# A two-helix minibinder against a Gardnerella recombinase family protein

The target is a recombinase family protein from Gardnerella.

Target sequence: MAHIPYGYRIVDGKAVIDEKEAQKVRELFRKFLEFGTISETARAVNIDKTHSVISNILKNKTYLGTSLYPSLLDEETFYKVQQLRANNFRKNLVQQS

Parent sequence at the start, a 63-residue minibinder: SKKEILEELLEIVEILRQFLDEIEEIVEEIVEENGINPKPPDKMMDMMFYMLDIIEDELEEAL

The predicted pose of the binder on its target:
Amino acid sequence: MAHIPYGYRIVDGKAVIDEKEAQKVRELFRKFLEFGTISETARAVNIDKTHSVISNILKNKTYLGTSLYPSLLDEETFYKVQQLRANNFRKNLVQQS
Amino acid sequence: SKKEILEELLEIVEILRQFLDEIEEIVEEIVEENGINPKPPDKMMDMMFYMLDIIEDELEEAL
């Protein structure tokens, strides 16, 4: 895997938390719970990432911690975001019908 | 092979993500340049990316 998730950097062959980027990740999750859309969240966090990149960040379980990557986000916050994304999807489908 | 087909489908999903990102950027540029006060398609964009996320996860599970 040639891609390092946003929020981490490599030091001496080990993945460590990049505190500046990690704060952006935590802010993305927190602001998404507040605003409920990726576009509003991206503007509020002032992050220069595409919708696709932000979507991938919000779904990425790596932030809970793996054998290679230290945890930078708690489970409660992570799964609240997943729940909100699923609920928003269902609400939007009903409104389209 | 089945694995090769699934990997090709994942590449197609990635291309679709890039296409959606480009459309969103173009719409944002038009809005900004013209001073339009549009209703942004935020909910529709979120829906489309969420659907791609689900498809991607299912393809990865099938590998």

Every structure here is a computed model, and whether a change helps or hurts binding is likewise a computational prediction that no experiment has checked.

## Helix 1 beside T50, H51 and S52

The first variant carries D21F + D42P. D21, on binder helix 1, hydrogen-bonds to target T50 and to the backbone of target H51 and S52. D42, on helix 2, packs against target T37 and S39, hydrogen-bonds to S39 and forms a salt bridge with target R43. Predicted affinity decreases. The model settles on no reliable binding arrangement, so new contacts cannot be read. A likely reason is that neither phenylalanine nor proline can replace the charge and hydrogen bonding of an aspartate.

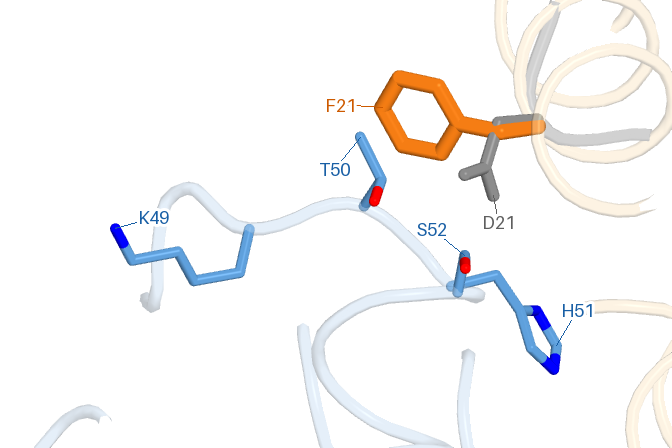
Close-up of D21F laid onto the earlier design's pose, with the old side chain in gray, the new one in orange and target residues T50, H51 and S52 in blue. Dashes in these pictures mark polar contacts in a single prediction; the text counts only contacts that most of the models share.

The next variant, D21N + D42P, starts from the same parent sequence and so replaces the same two aspartates. Asparagine is close to aspartate in size and still polar, but it has no charge. This variant, too, is predicted to weaken binding, again without a dependable pose. The lost negative charge may matter at position 21, though D42P is present both times and could account for much of the drop.

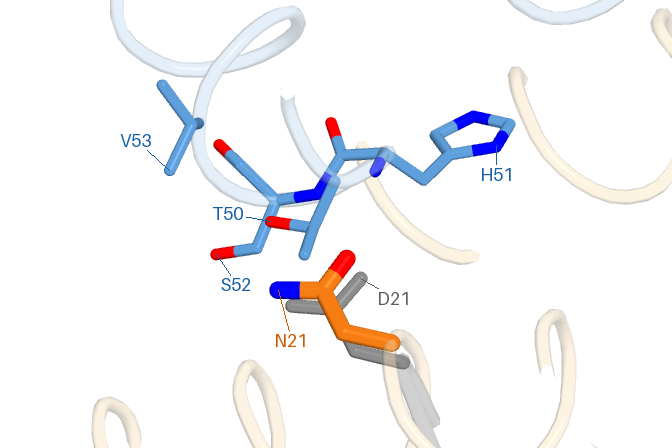
Close-up of D21N laid onto the earlier design's pose, near target residues T50, H51 and S52.

D21H + F49L leaves D42 alone. Besides D21, it changes F49, a helix 2 residue that packs on target H51 and S52. Predicted binding is reduced once more, and the interface is not modelled with confidence. Histidine lacks aspartate's negative charge and leucine lacks phenylalanine's ring; either loss could contribute, and the pair cannot be separated.

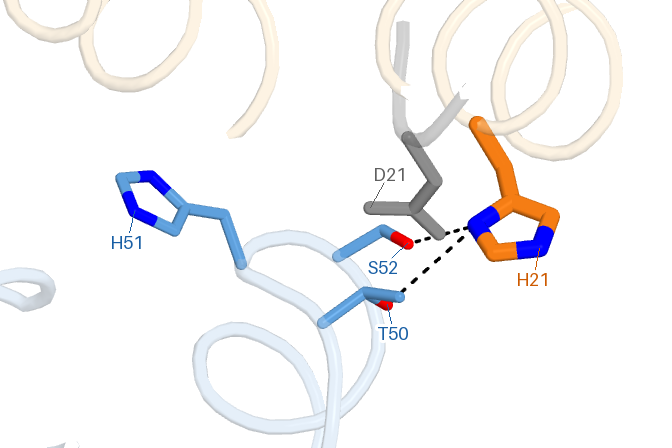
Close-up of D21H near target residues T50, H51 and S52.

## Where both helices meet H51, S52 and K59

R17K + F49H pairs a helix 1 swap with a helix 2 swap. R17 sits near target K59, positive beside positive, while F49 packs on target H51 and S52. Predicted affinity increases by a large margin, and both swaps are carried forward. H49 now packs on target I38 and S55 as well as H51 and S52. K17 hydrogen-bonds to target N56, and its backbone does so to S52, although its charge still sits close to K59. Elsewhere, K39 gains a salt bridge with target E40, while D53 loses its salt bridge with K59. Histidine, both aromatic and polar, plausibly suits this mixed surface better than phenylalanine, but the two swaps arrive together.

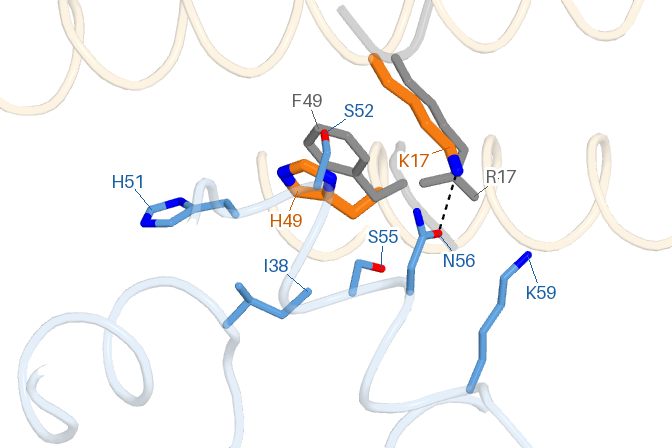
Close-up of R17K and F49H near target residues I38, H51, S52, S55, N56 and K59.

P41A + A62M changes two helix 2 positions, neither of which has a steady contact with the target. Predicted binding is essentially unchanged, and the parent sequence stays as it is. The new side chains do not reach the target either, which fits the flat result. E28 does pick up a hydrogen bond to target S39, with no visible benefit to the prediction.

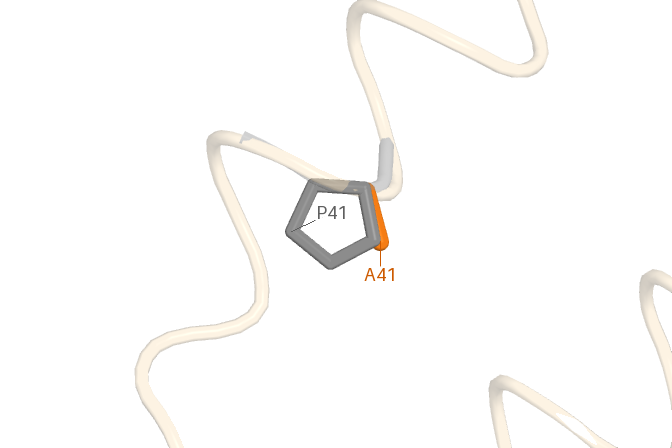
Close-up of P41A, where no target residue is close enough to be drawn.

## The S39 and R43 edge

E28Y + E29K falls near the end of helix 1. E28 forms a salt bridge with target R43; E29 has no steady target contact. The variant is predicted to strengthen binding, a plain gain, and both swaps join the parent sequence. Y28 gives up the salt bridge but packs on target S39 and hydrogen-bonds to it, while K29 still touches nothing on the target. Tyrosine offers both a broad ring and a polar hydroxyl, a reasonable match for a small polar serine. What K29 adds, if anything, the contacts do not show.

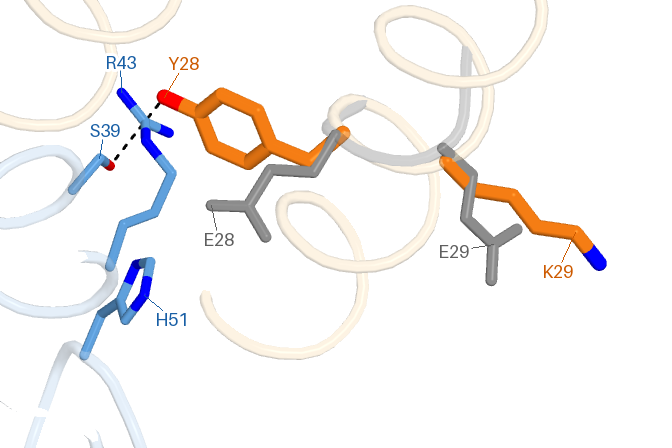
Close-up of E28Y and E29K near target residues S39, R43 and H51.

## Helix 2 across F89, N92 and L93

M45F + M51G alters two methionines on helix 2. M45 only grazes target S39, whereas M51 packs on target F89. Predicted affinity decreases sharply. G51 has almost no contact left with F89, F45 has no steady contact, and two interactions elsewhere disappear: the Y28 hydrogen bond to S39 and the D42 salt bridge with R43. Glycine has no side chain to cover an aromatic residue, so M51G is a natural suspect, though not an isolated one.

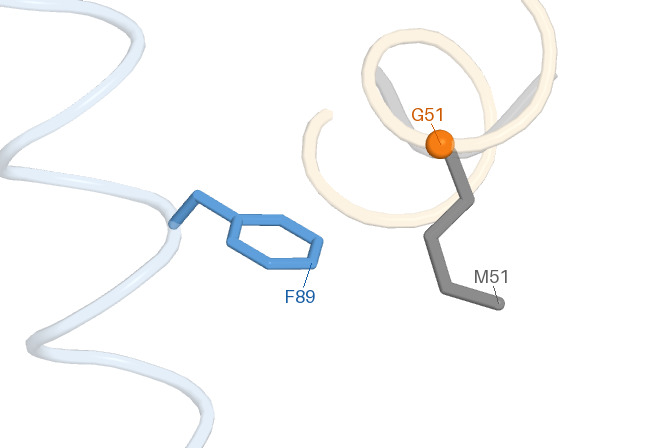
Close-up of M51G near target residue F89.

M47F + H49F puts two phenylalanines on helix 2. M47 packs on target F89, N92 and L93; H49 packs on target I38, H51, S52 and S55. The variant is predicted to bind far more weakly. F47 keeps all three of its neighbors, but F49 touches only H51 and S52, and M51 no longer packs on F89. Losing histidine's polarity and its wider set of contacts may explain part of the fall, while M47F remains untested by itself.

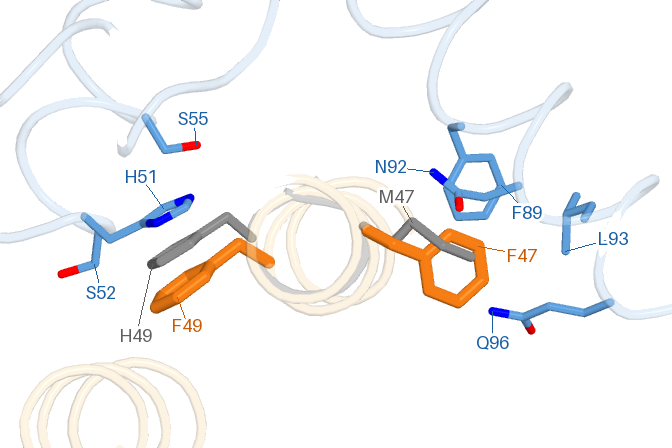
Close-up of M47F and H49F near target residues H51, S52, S55, F89, N92 and L93.

## Positions facing away from the target

E22K + N37D touches helix 1 and the loop between the helices. Neither old residue has a steady contact with the target. Predicted binding holds level, so neither swap is kept. K22 and D37 also stay clear of the target, and a charge change at such a distance would be expected to matter little.

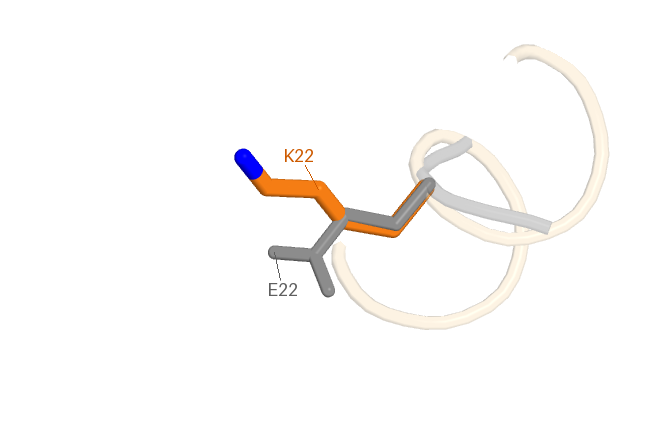
Close-up of E22K, where no target residue is close enough to be drawn.

## Both ends of helix 2

Y50N + D57E works toward the far end of helix 2. Y50 packs on target R85, A86 and F89, and D57 packs on target K59 and forms a salt bridge with it. Predicted affinity drops steeply, with no trustworthy pose to inspect. Asparagine is smaller and has no ring to lay against this patch, whereas glutamate keeps the negative charge of D57. That makes Y50N the likelier cause, without proving it.

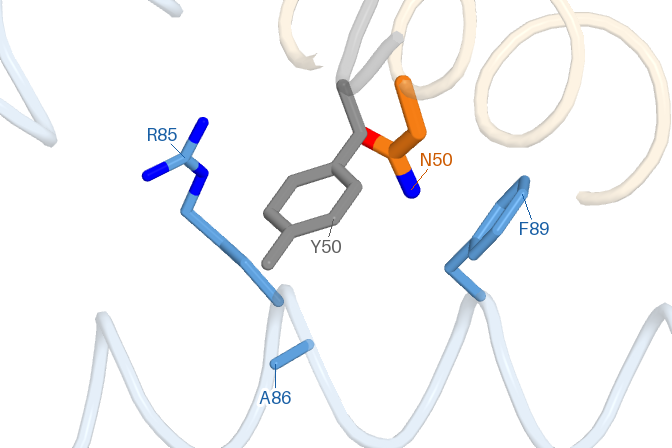
Close-up of Y50N near target residues R85, A86 and F89.

K39P + D42E moves to the start of helix 2. K39 has no steady target contact in the current parent sequence. D42 packs on target T37 and S39 and forms a salt bridge with target R43, despite lying close to the negatively charged E40. The variant is predicted to weaken binding strongly, and its interface cannot be modelled reliably. Glutamate preserves the charge but is longer, which may fit poorly here; proline can also disturb a helix, so the blame stays shared.

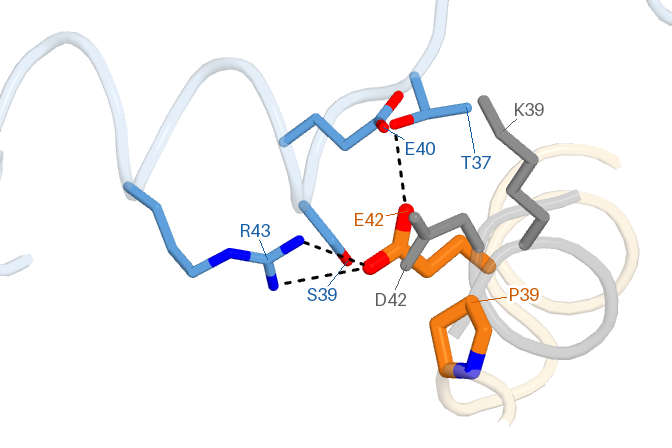
Close-up of K39P and D42E near target residues T37, S39, E40 and R43.

E24L + D46L replaces one acid on each helix with leucine. E24 packs on target H51 and hydrogen-bonds to it. D46 packs on target T37 and hydrogen-bonds to the backbone of target I38. Predicted binding is greatly reduced, and no convincing arrangement emerges. Leucine's side chain cannot form hydrogen bonds, so both polar links would be lost.

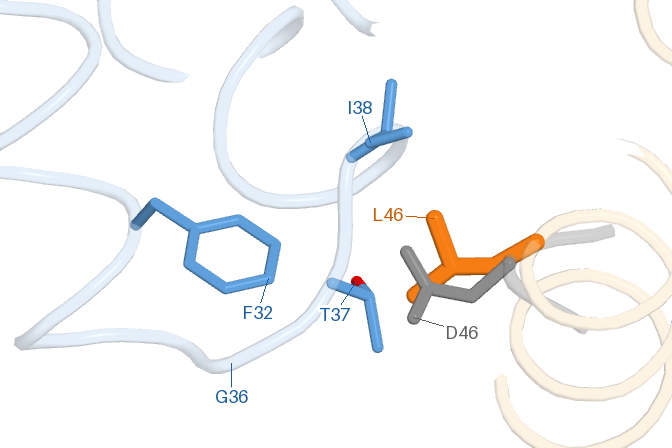
Close-up of D46L laid onto the earlier design's pose, near target residues F32, G36, T37 and I38.

Y28D + H49F revisits two positions from earlier. Y28 packs on target S39 and hydrogen-bonds to it, and H49 packs on target I38, H51, S52 and S55. Predicted affinity decreases, again by a wide margin. D28 makes no steady contact, and F49 keeps only H51 and S52. Nearby acids partly adjust: D42 gains a hydrogen bond to S39, and D46 gains one to H51. Aspartate is much smaller than tyrosine and has no ring, which fits the lost contact with S39; how the damage divides between the two swaps is unknown.

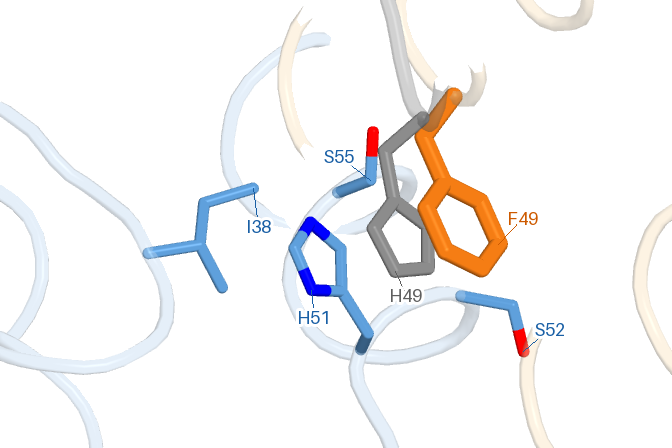
Close-up of H49F near target residues I38, H51, S52 and S55.

D46A + D53Q neutralizes two helix 2 aspartates. D46 has the T37 and I38 contacts already described. D53 hydrogen-bonds to target S55, packs on target K59 and forms a salt bridge with target R85. The variant is predicted to be far worse at binding, with no dependable pose. Glutamine is polar but uncharged, so it cannot replace the salt bridge with R85, and alanine cannot replace D46's side-chain hydrogen bond.

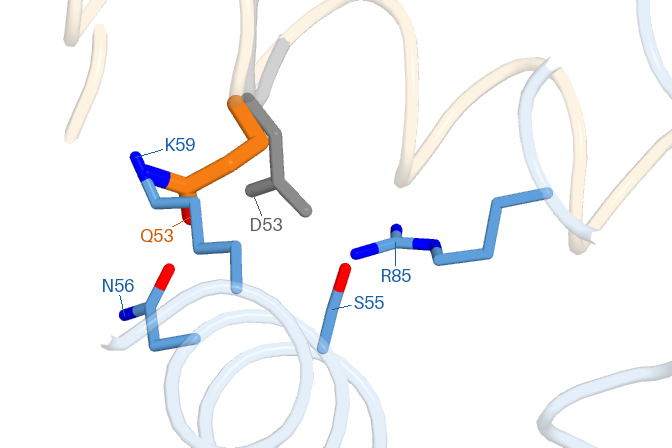
Close-up of D53Q laid onto the earlier design's pose, near target residues S55, N56, K59 and R85.

## The middle of helix 2 and its acidic partners

E22K + M45F brings together two swaps already seen with other partners. E22 has no steady target contact, and M45 only grazes target S39. Predicted binding is improved, and both swaps enter the parent sequence. The contacts do not explain why: K22 remains clear of the target, F45 still just grazes S39, and K43 even stops packing on target N92. Since E22K + N37D made no difference, M45F is the likelier contributor. That also shifts more suspicion onto M51G in the earlier M45F + M51G variant.

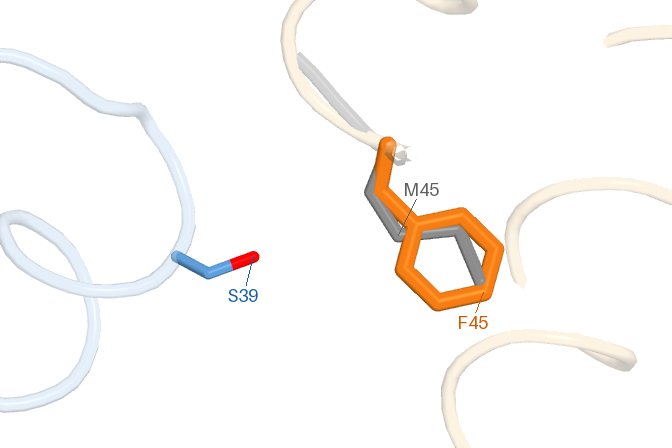
Close-up of M45F near target residue S39.

D46S + E56R changes two acids on helix 2. D46 packs on target T37 and hydrogen-bonds to the backbone of target I38; E56 forms a salt bridge with target K59. Predicted affinity falls heavily. S46 retains both of D46's contacts, while R56 hydrogen-bonds to target N56 but now places a positive charge near K59. Replacing attraction with repulsion is the plainest explanation, though the loss of charge at position 46 may also count.

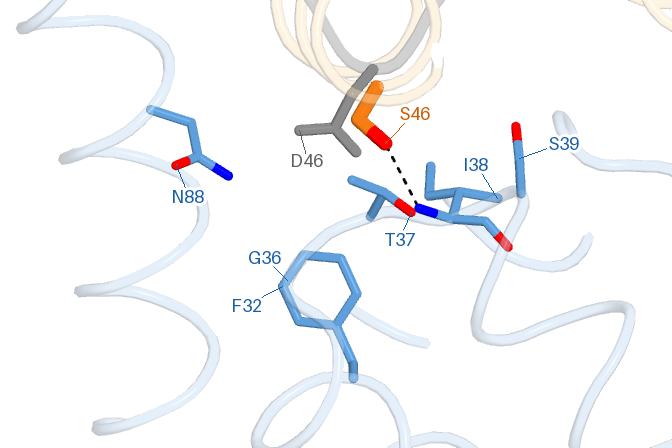
Close-up of D46S near target residues T37, I38, S39 and N88.

F45W + D53T begins with F45, which grazes target S39, and D53, which hydrogen-bonds to target S55, packs on K59 and forms a salt bridge with R85. The variant is predicted to weaken binding severely. W45 has no steady contact. T53 still packs on K59 but loses its links to S55 and R85, as expected when a charged side chain becomes a neutral one. F45W may add to the loss.

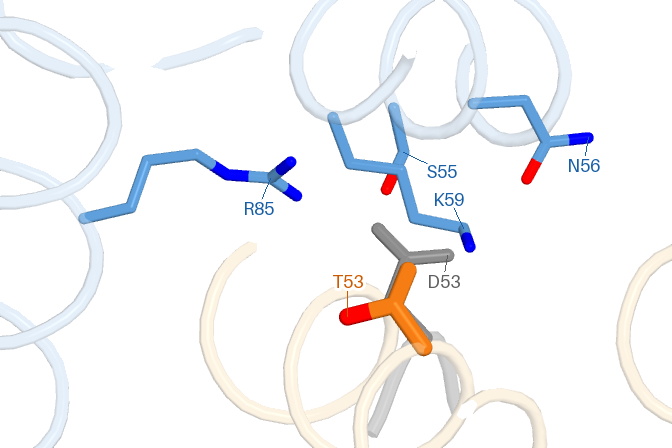
Close-up of D53T near target residues S55, N56, K59 and R85.

## The complete interface

The best predicted design is therefore the parent sequence as it stood after E22K + M45F. It carries R17K, E22K, E28Y, E29K, M45F and F49H, and its predicted binding is far stronger than that of the starting sequence.

Final sequence: SKKEILEELLEIVEILKQFLDKIEEIVYKIVEENGINPKPPDKMFDMMHYMLDIIEDELEEAL

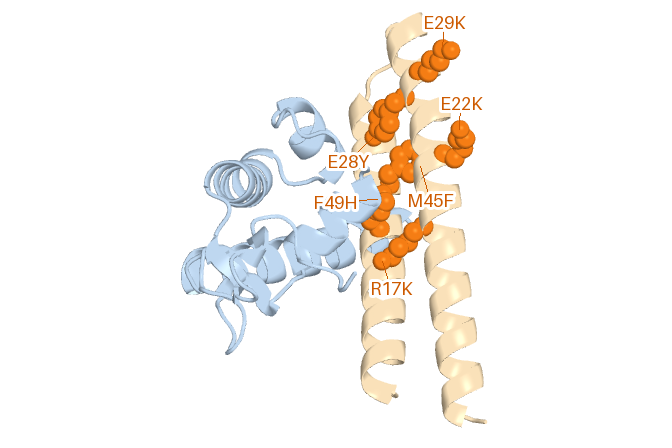
The whole final complex, with the target in pale blue, the binder in pale orange and the side chains that differ from the start shown as orange spheres.

## What this target wants from a binder

The predictions favor negative charge where the binder meets the target's basic residues. D42 faces R43, D53 faces R85, and E56 and D57 face K59. Neutral swaps at D53 fare badly with both partners tried, and so does reversing the charge at E56, tried once alongside D46S. At D42, even glutamate gives a poor result, but K39P accompanies it.

Aspartate is also favored at positions 21 and 46, where it hydrogen-bonds to the target's backbone. Every replacement tried there is predicted to be worse, always alongside another swap. Serine at 46 keeps the modelled contacts yet still sits in a much weaker variant, so contacts alone do not settle that position. E24, which bonds to H51, is best left polar on the limited evidence of one paired swap to leucine.

Position 49 favors histidine, an aromatic side chain that is also polar, against I38, H51, S52 and S55. Phenylalanine is the weaker choice in every comparison, though never in isolation. Position 28 favors tyrosine beside S39, where aspartate appears too small.

Around F89, the predictions favor bulk: M47, Y50 and M51 cover this patch together with N92, L93, R85 and A86. Glycine at 51 and asparagine at 50 are best avoided. Phenylalanine at 47 keeps its contacts, but its own effect is unresolved.

Positions 22, 37, 41 and 62 lie away from the target and tolerate the swaps tried there, making them poor places to look for large gains. Phenylalanine at 45 looks helpful for reasons the contacts do not reveal, a reminder that a contact map explains only part of a prediction.